Minibinder recognition of a mannose-6-phosphate isomerase domain protein

The surface covered by this binder was a face of β-strands and adjoining loops, with aliphatic side chains flanked by threonines, tyrosines and a few charged groups. It belonged to a mannose-6-phosphate isomerase type II C-terminal domain-containing protein from a marine sediment metagenome. Every structure and binding outcome described here was computed, and none was measured in the laboratory.

Target sequence: MSQEVTRPWGSYRVLETGENYQIKILTINPKSRLSDQRHKYRGETWTPVNGVLKVNLQEHVTPIAPGRSLSIERGAWHRLENQSNNPIQVIEIQYGTNFDENDVERRADDYGRVD

Starting binder, 66 residues: MSKREKAKEILKEARKGDDPILIALAIQAEELLNMDGESEEFRVKIADRFLKLLEKYAKEKKKKKQ

The binder initially met the target through its second and third helices and the loop between them. Helix 2 lay across the target's Thr45, Thr47, Val49, Ile91 and Ile93, the loop reached Arg74 and Tyr95, and helix 3 extended over Leu15, Glu16, Tyr21 and Ile23. Each step introduced one or more mutations into the best design so far and was judged against that design.

1. The interaction made by the R15K, I21L and Q28R variant was predicted to be far weaker than that of the starting design, which was retained. The variant could not be placed reliably on the target. Binder Gln28, in helix 2, had hydrogen-bonded to the target's Thr47 and the backbone of Thr45. A long, charged arginine may have fitted poorly there, although its effect was not isolated.

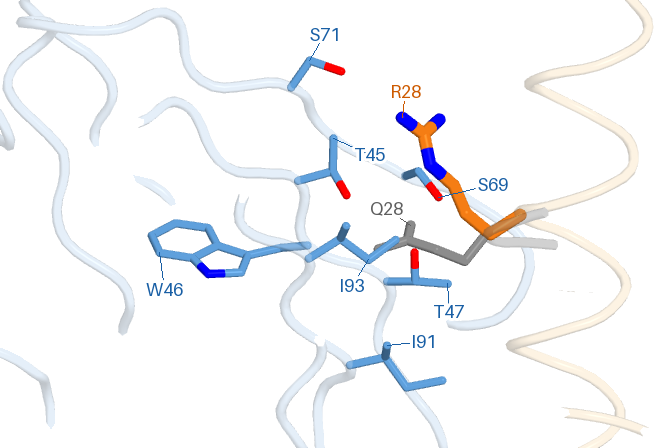
Q28R beside target Thr45, Thr47 and Ile93, with the old side chain in gray, the new one in orange and target residues in blue. Dashes in these pictures mark polar contacts in a single prediction; the discussion ignores those that don't recur across predictions.

2. For binding to the target, I21L alone was predicted to be beneficial, and it was carried forward. In binder helix 2, Ile21 had rested on target Ile25, whereas leucine met Val49 and Ile91. Moving the branch point one carbon outward probably suited this nonpolar patch. The result also showed that I21L by itself could not account for the loss in step 1.

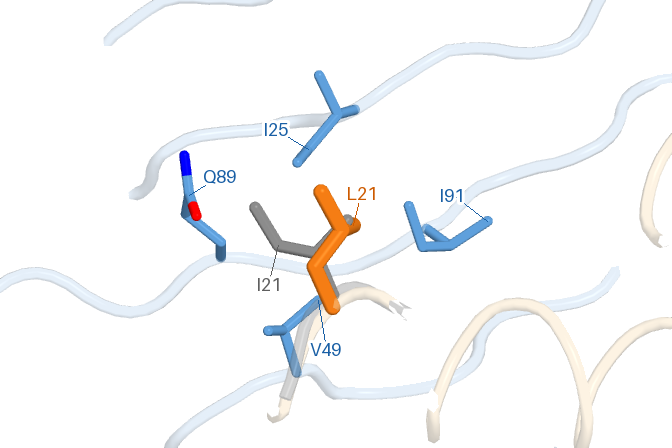
I21L among target Ile25, Val49, Gln89 and Ile91.

3. Carrying I27V, I46L and R49K, the binder was expected to bind worse than the best design so far, and the mutations were dropped. Binder Val27 kept its predecessor's partners and added target Arg68, while Leu46 still met target Tyr21 and Ile93. In helix 3, Lys49 lay against target Tyr21 without the salt bridge that arginine had made to Glu16. Losing that charge pair was a plausible cost, but either other mutation could have contributed.

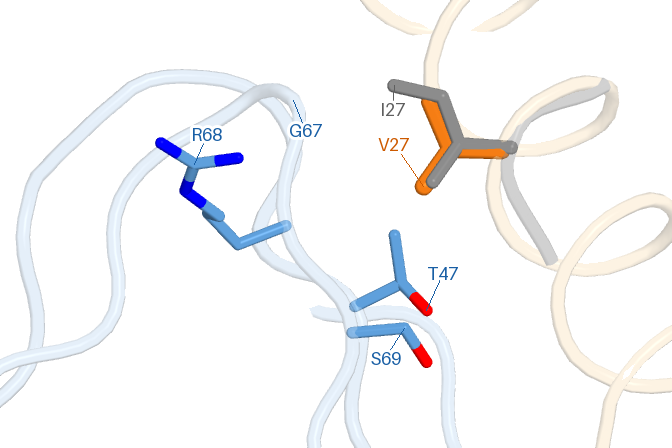
I27V near target Thr47, Gly67, Arg68 and Ser69.

4. The modelled interaction of the P20E, Q28A and L32I variant gained strength, and all three helix 2 mutations joined I21L in the best design so far. Binder Glu20 kept proline's contact with target Val49 and also reached Asn50. Ala28 gave up glutamine's hydrogen bond to target Thr47 and only grazed the surface, while Ile32 settled on target Ile93, which leucine had scarcely reached. A smaller residue at position 28 may have let the helix seat better, but the credit belonged to the set.

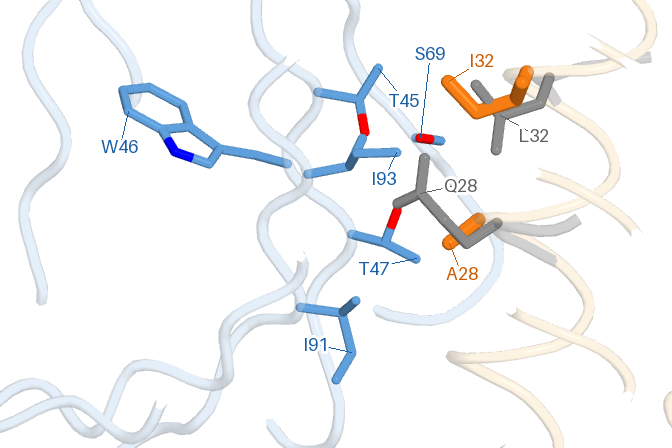
Q28A and L32I opposite target Thr45, Thr47, Ile91 and Ile93.

5. For predicted binding, I46L was detrimental, so isoleucine stayed. Ile46 in binder helix 3 had spanned target Tyr21 and Ile93, but leucine now held only Tyr21. Binder Phe50 also lost target Ile91, and binder Tyr57 lost target Leu15. Since the two isomers are similarly hydrophobic, side-chain shape probably made the difference.

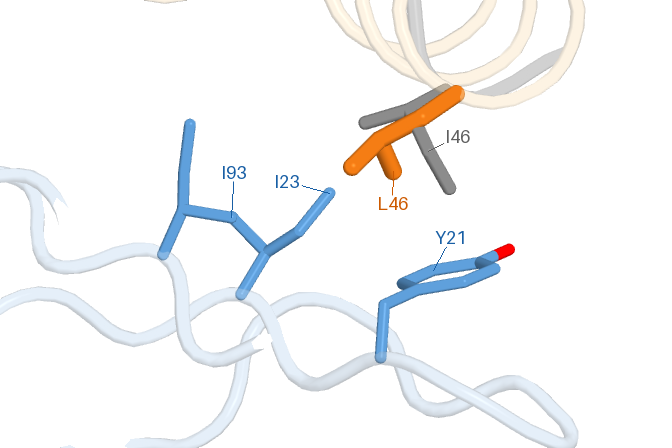
I46L beside target Tyr21, Ile23 and Ile93.

6. With I32Y, the binder was predicted to bind much like the best design so far, which remained unchanged. The tyrosine kept contact with target Ile93, reached Tyr95 and hydrogen-bonded to Thr45. Meanwhile the binder's Glu31, Met35 and Phe42 parted from target Thr45, Tyr95 and Asn20, respectively. The ring was accommodated, but its gains seemed to be offset by its neighbours' losses.

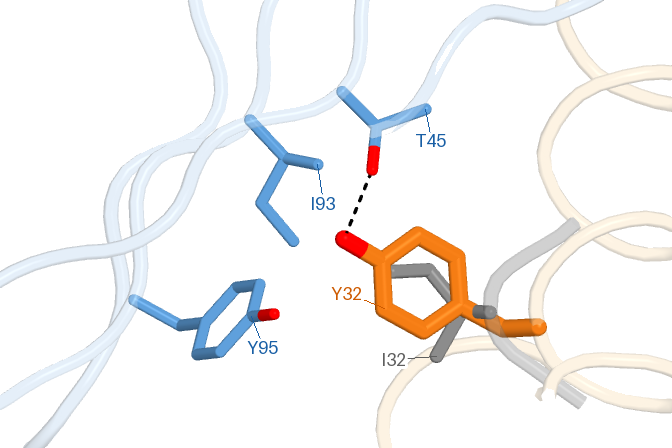
I32Y with target Thr45, Ile93 and Tyr95.

7. The interaction made by the S2T variant kept about the same computed strength, and the mutation was not adopted. Neither serine nor threonine made lasting contact with the target from the binder's N-terminal loop, consistent with a conservative exchange outside the interface.

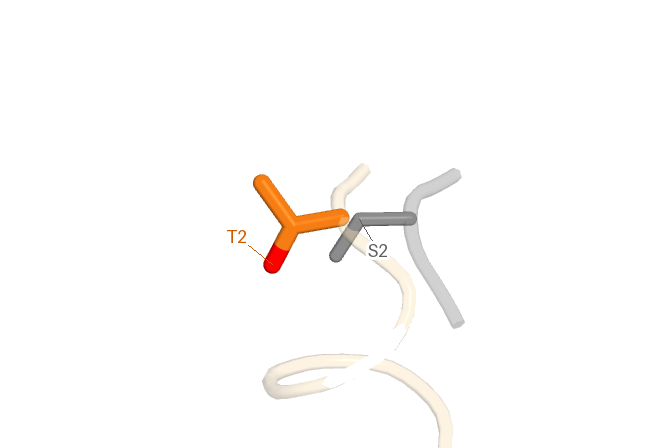
S2T, with no target residue near enough to be drawn.

8. For binding to the target, A24Y was predicted to be severely detrimental, and it was discarded. Ala24 in binder helix 2 had set its methyl group against target Val49. With tyrosine there, no dependable binding arrangement emerged. The helix probably passed too close to the strands at this point to admit an aromatic ring.

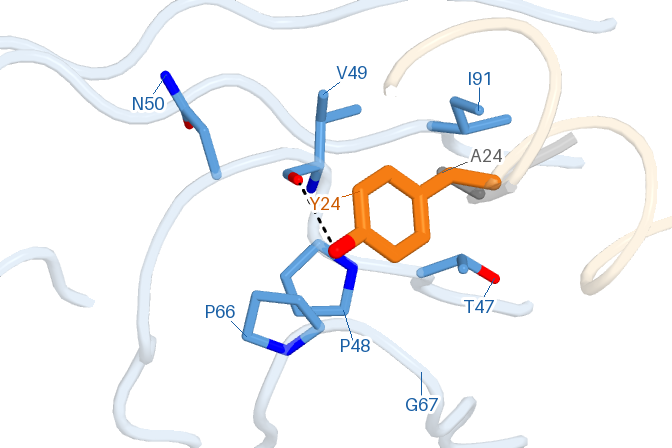
A24Y near target Thr47, Pro48, Val49 and Asn50.

9. Carrying E20W, L21Y and R49W, the binder was expected to bind far worse, and none was kept. Binder Trp20 left target Val49 and Asn50 for Pro66, and the new tyrosine hydrogen-bonded to target Gln89. Trp49 offered target Glu16 a hydrogen bond in place of a salt bridge. Binder Phe50 also lost target Ile91, and Leu53 came away from target Leu15 and Ile23, suggesting that the bulky rings together disturbed the seating of helix 3.

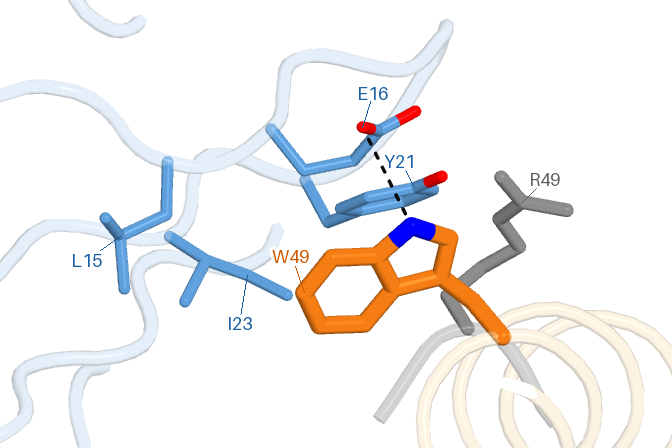
R49W beside target Leu15, Glu16, Tyr21 and Ile23.

10. The interaction made by the E20D, R49M and F50Y variant lost a great deal of predicted strength, and the set was rejected. The binder's shorter Asp20 met target Val49 but not Asn50. Met49 still touched target Glu16 and Tyr21, yet could form no salt bridge. Tyr50 retained phenylalanine's partners, target Ile23, Ile91 and Ile93, while bringing a hydroxyl to this nonpolar cluster. Both the missing charge and the cost of burying that hydroxyl were possible causes.

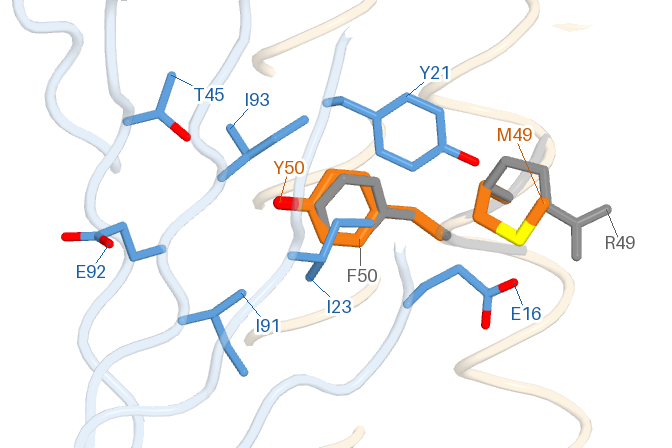
F50Y and R49M with target Glu16, Tyr21, Ile23, Ile91 and Ile93.

11. For modelled binding, the combination of L21N, L53K and Y57V was strongly detrimental and was set aside. The variant's position on the target was uncertain. In helix 3, binder Leu53 had covered target Leu15 and Ile23, with binder Tyr57 also leaning on Leu15. Putting polar, charged or shorter side chains opposite nonpolar surface probably removed useful packing, though no single mutation could be blamed.

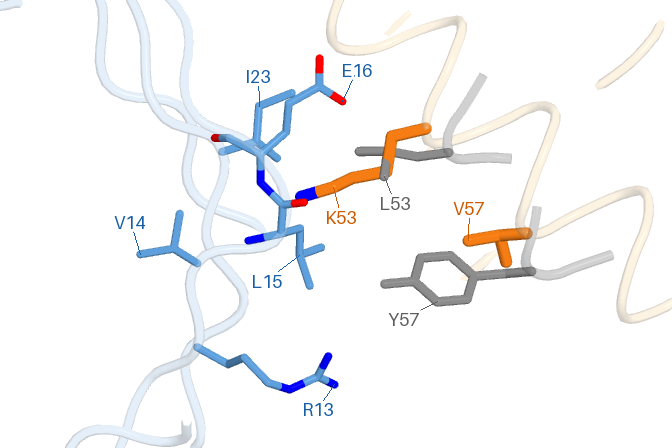
L53K and Y57V near target Arg13, Leu15, Glu16 and Ile23, with the variant superimposed on the earlier design's pose.

12. With E31A, E38R and I46Q, the binder was predicted to bind far worse than the best design so far, which stood. Binder Ala31 lacked glutamate's hydrogen bond to target Ser71 and its contact with Thr45. Reversing the charge at loop position 38 removed the salt bridge to target Arg74, and polar Gln46 lost target Ile93. The bridge from binder Arg49 to target Glu16 disappeared too, so the damage may have been spread across the interface.

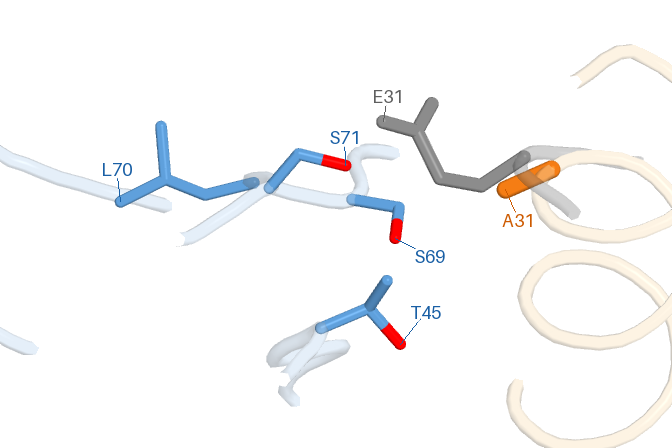
E31A opposite target Thr45, Ser69, Leu70 and Ser71.

13. The interaction made by the E31H variant roughly kept its predicted strength, and glutamate was retained. From helix 2, histidine reproduced the contacts with target Thr45 and Ser69 and the hydrogen bond to Ser71. This site therefore appeared to accept another hydrogen-bonding side chain without requiring a negative charge.

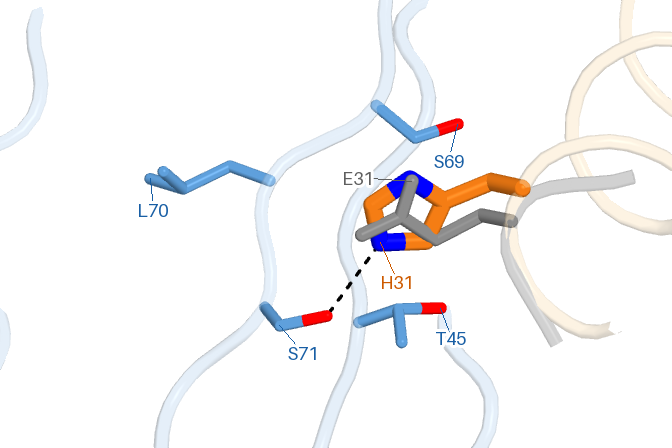
E31H beside target Thr45, Ser69, Leu70 and Ser71.

14. For binding to the target, A24W, A28T and Y57M together were computed to be highly detrimental and were dropped. No trustworthy arrangement of the complex was found. Both binder alanines had faced the target, near Val49 and Thr47. Crowding by tryptophan at position 24 would agree with step 8, although the other mutations may have added to the loss.

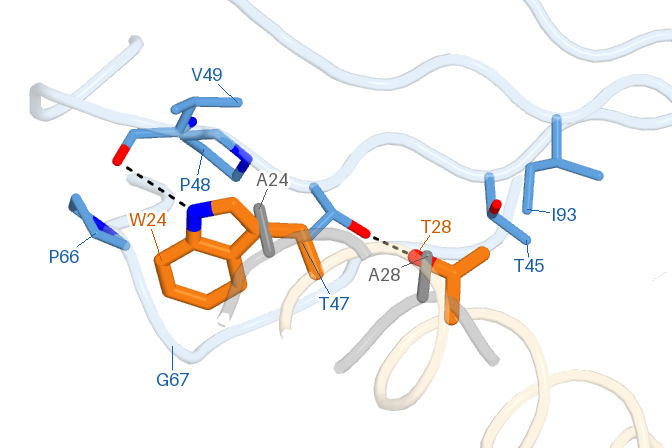
A24W and A28T near target Thr45, Thr47, Pro48 and Val49.

15. Carrying R15L, L25M and F50M, the binder was expected to bind like the best design so far and did not replace it. The new leucine in helix 1 made no persistent target contact. Binder Met25 preserved the contact with target Ile91, while Met50 held target Ile23 and Ile93 but not Ile91. Flexible, nonpolar methionine seemed an adequate substitute in this combination, even though binder Leu53 and Tyr57 lost target Leu15.

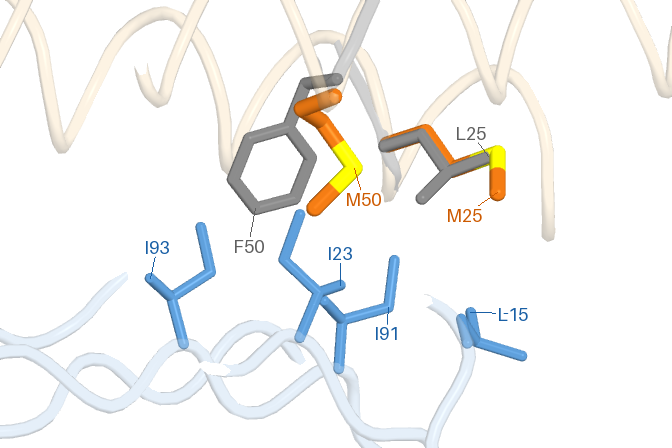
F50M and L25M with target Leu15, Ile23, Ile91 and Ile93.

16. The modelled interaction of the A28L variant lost strength, so alanine stayed. Leucine pressed against target Thr45, Thr47 and Ile91, where alanine had made only glancing contact. However, binder Ile27 lost target Thr47, and binder Glu31 left target Thr45 and switched its hydrogen bond from Ser71 to Ser69. The larger side chain apparently made its contacts at the expense of the surrounding fit.

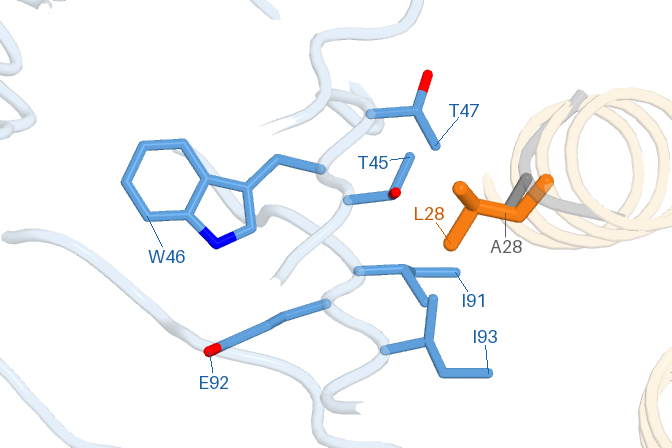
A28L among target Thr45, Thr47, Ile91 and Ile93.

17. For predicted binding, Y57L was detrimental and was not carried forward. Tyr57, late in binder helix 3, had rested on target Leu15, whereas leucine touched target Met1. The broad ring may have covered this edge better. Yet the Leu15 contact had also vanished without an evident penalty in steps 7 and 15, so its loss was not a full explanation.

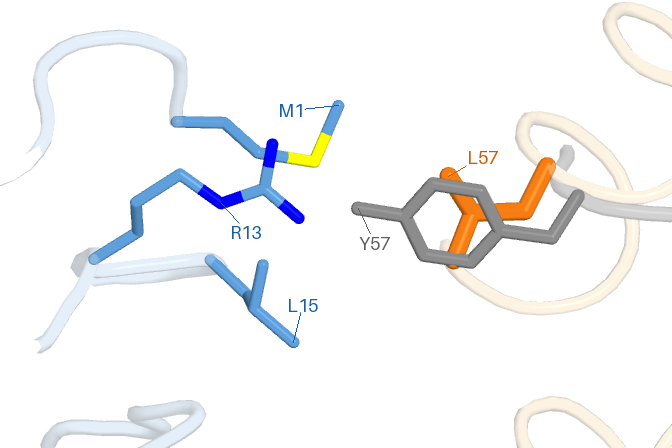
Y57L near target Met1, Arg13 and Leu15.

18. With R15K alone, the binder was predicted to bind about as well as before, and arginine remained. Arg15 in binder helix 1 had merely brushed target Gly67, and lysine found no regular partner. Together with step 2, this pointed to Q28R as the likely cause of the loss in step 1, although the surrounding sequence had since changed.

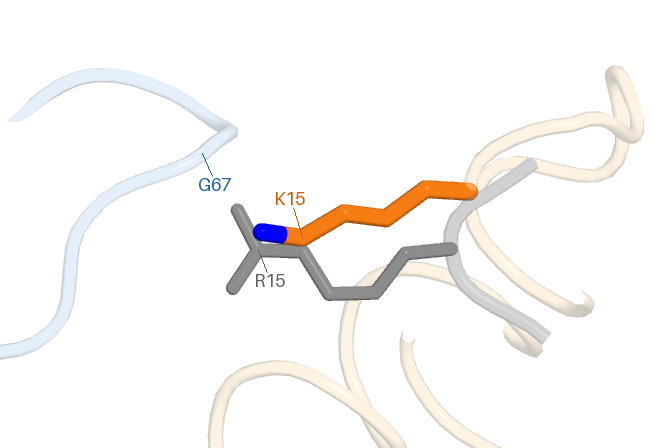
R15K near target Gly67.

19. The interaction made by the L21E variant lost computed strength against the best design so far, and leucine was kept. Binder Leu21 had by now only light contact with target Ile25, Val49 and Ile91. Glutamate lay against Ile25, probably paying to shed water near a nonpolar patch. Even a loosely packed position thus seemed sensitive to polarity.

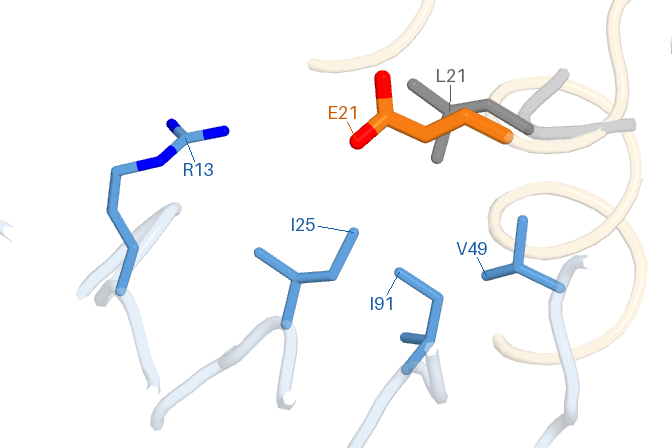
L21E with target Arg13, Ile25, Val49 and Ile91.

The best design overall was the one from step 4, carrying P20E, I21L, Q28A and L32I. It was predicted to bind far better than the starting design, and its interface was modelled with confidence.

Final binder: MSKREKAKEILKEARKGDDELLIALAIAAEEILNMDGESEEFRVKIADRFLKLLEKYAKEKKKKKQ

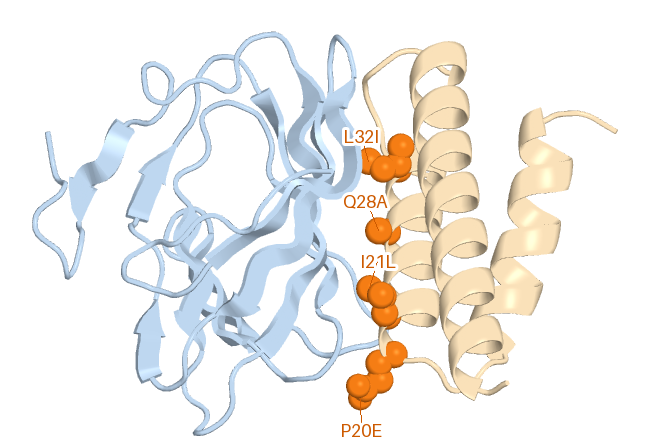
The whole final complex, with the target in pale blue, the binder in pale orange and side chains that differ from the start as orange spheres.

The predictions favoured a well-fitted nonpolar surface over the target's Ile23, Ile91 and Ile93, supplied by binder Leu25, Ile32, Ile46 and Phe50. Binder Leu53 and Tyr57 extended it to target Leu15, while binder Met35 and Phe42 covered target Tyr95. Single mutations supported leucine at binder position 21, isoleucine at 46 and tyrosine at 57. Tyrosine at 32 and methionines at 25 and 50 were tolerated without benefit. At positions 24 and 28, where helix 2 faced target Val49 and Thr47, small alanines were preferred.

Around this core, the favoured design paired binder Arg49 with target Glu16 and binder Glu38 with target Arg74, although neither charge was changed in isolation. Binder Glu20, which reached target Asn50, likewise arrived as part of a set. Either glutamate or histidine served at binder position 31 as a hydrogen-bond partner for target Ser71. The predictions argued against bulk at binder positions 24 and 28, a negative charge at 21 and, less directly, broken salt bridges or polar groups facing the isoleucine cluster. They gave no reward to larger side chains that gained contacts while their neighbours lost them.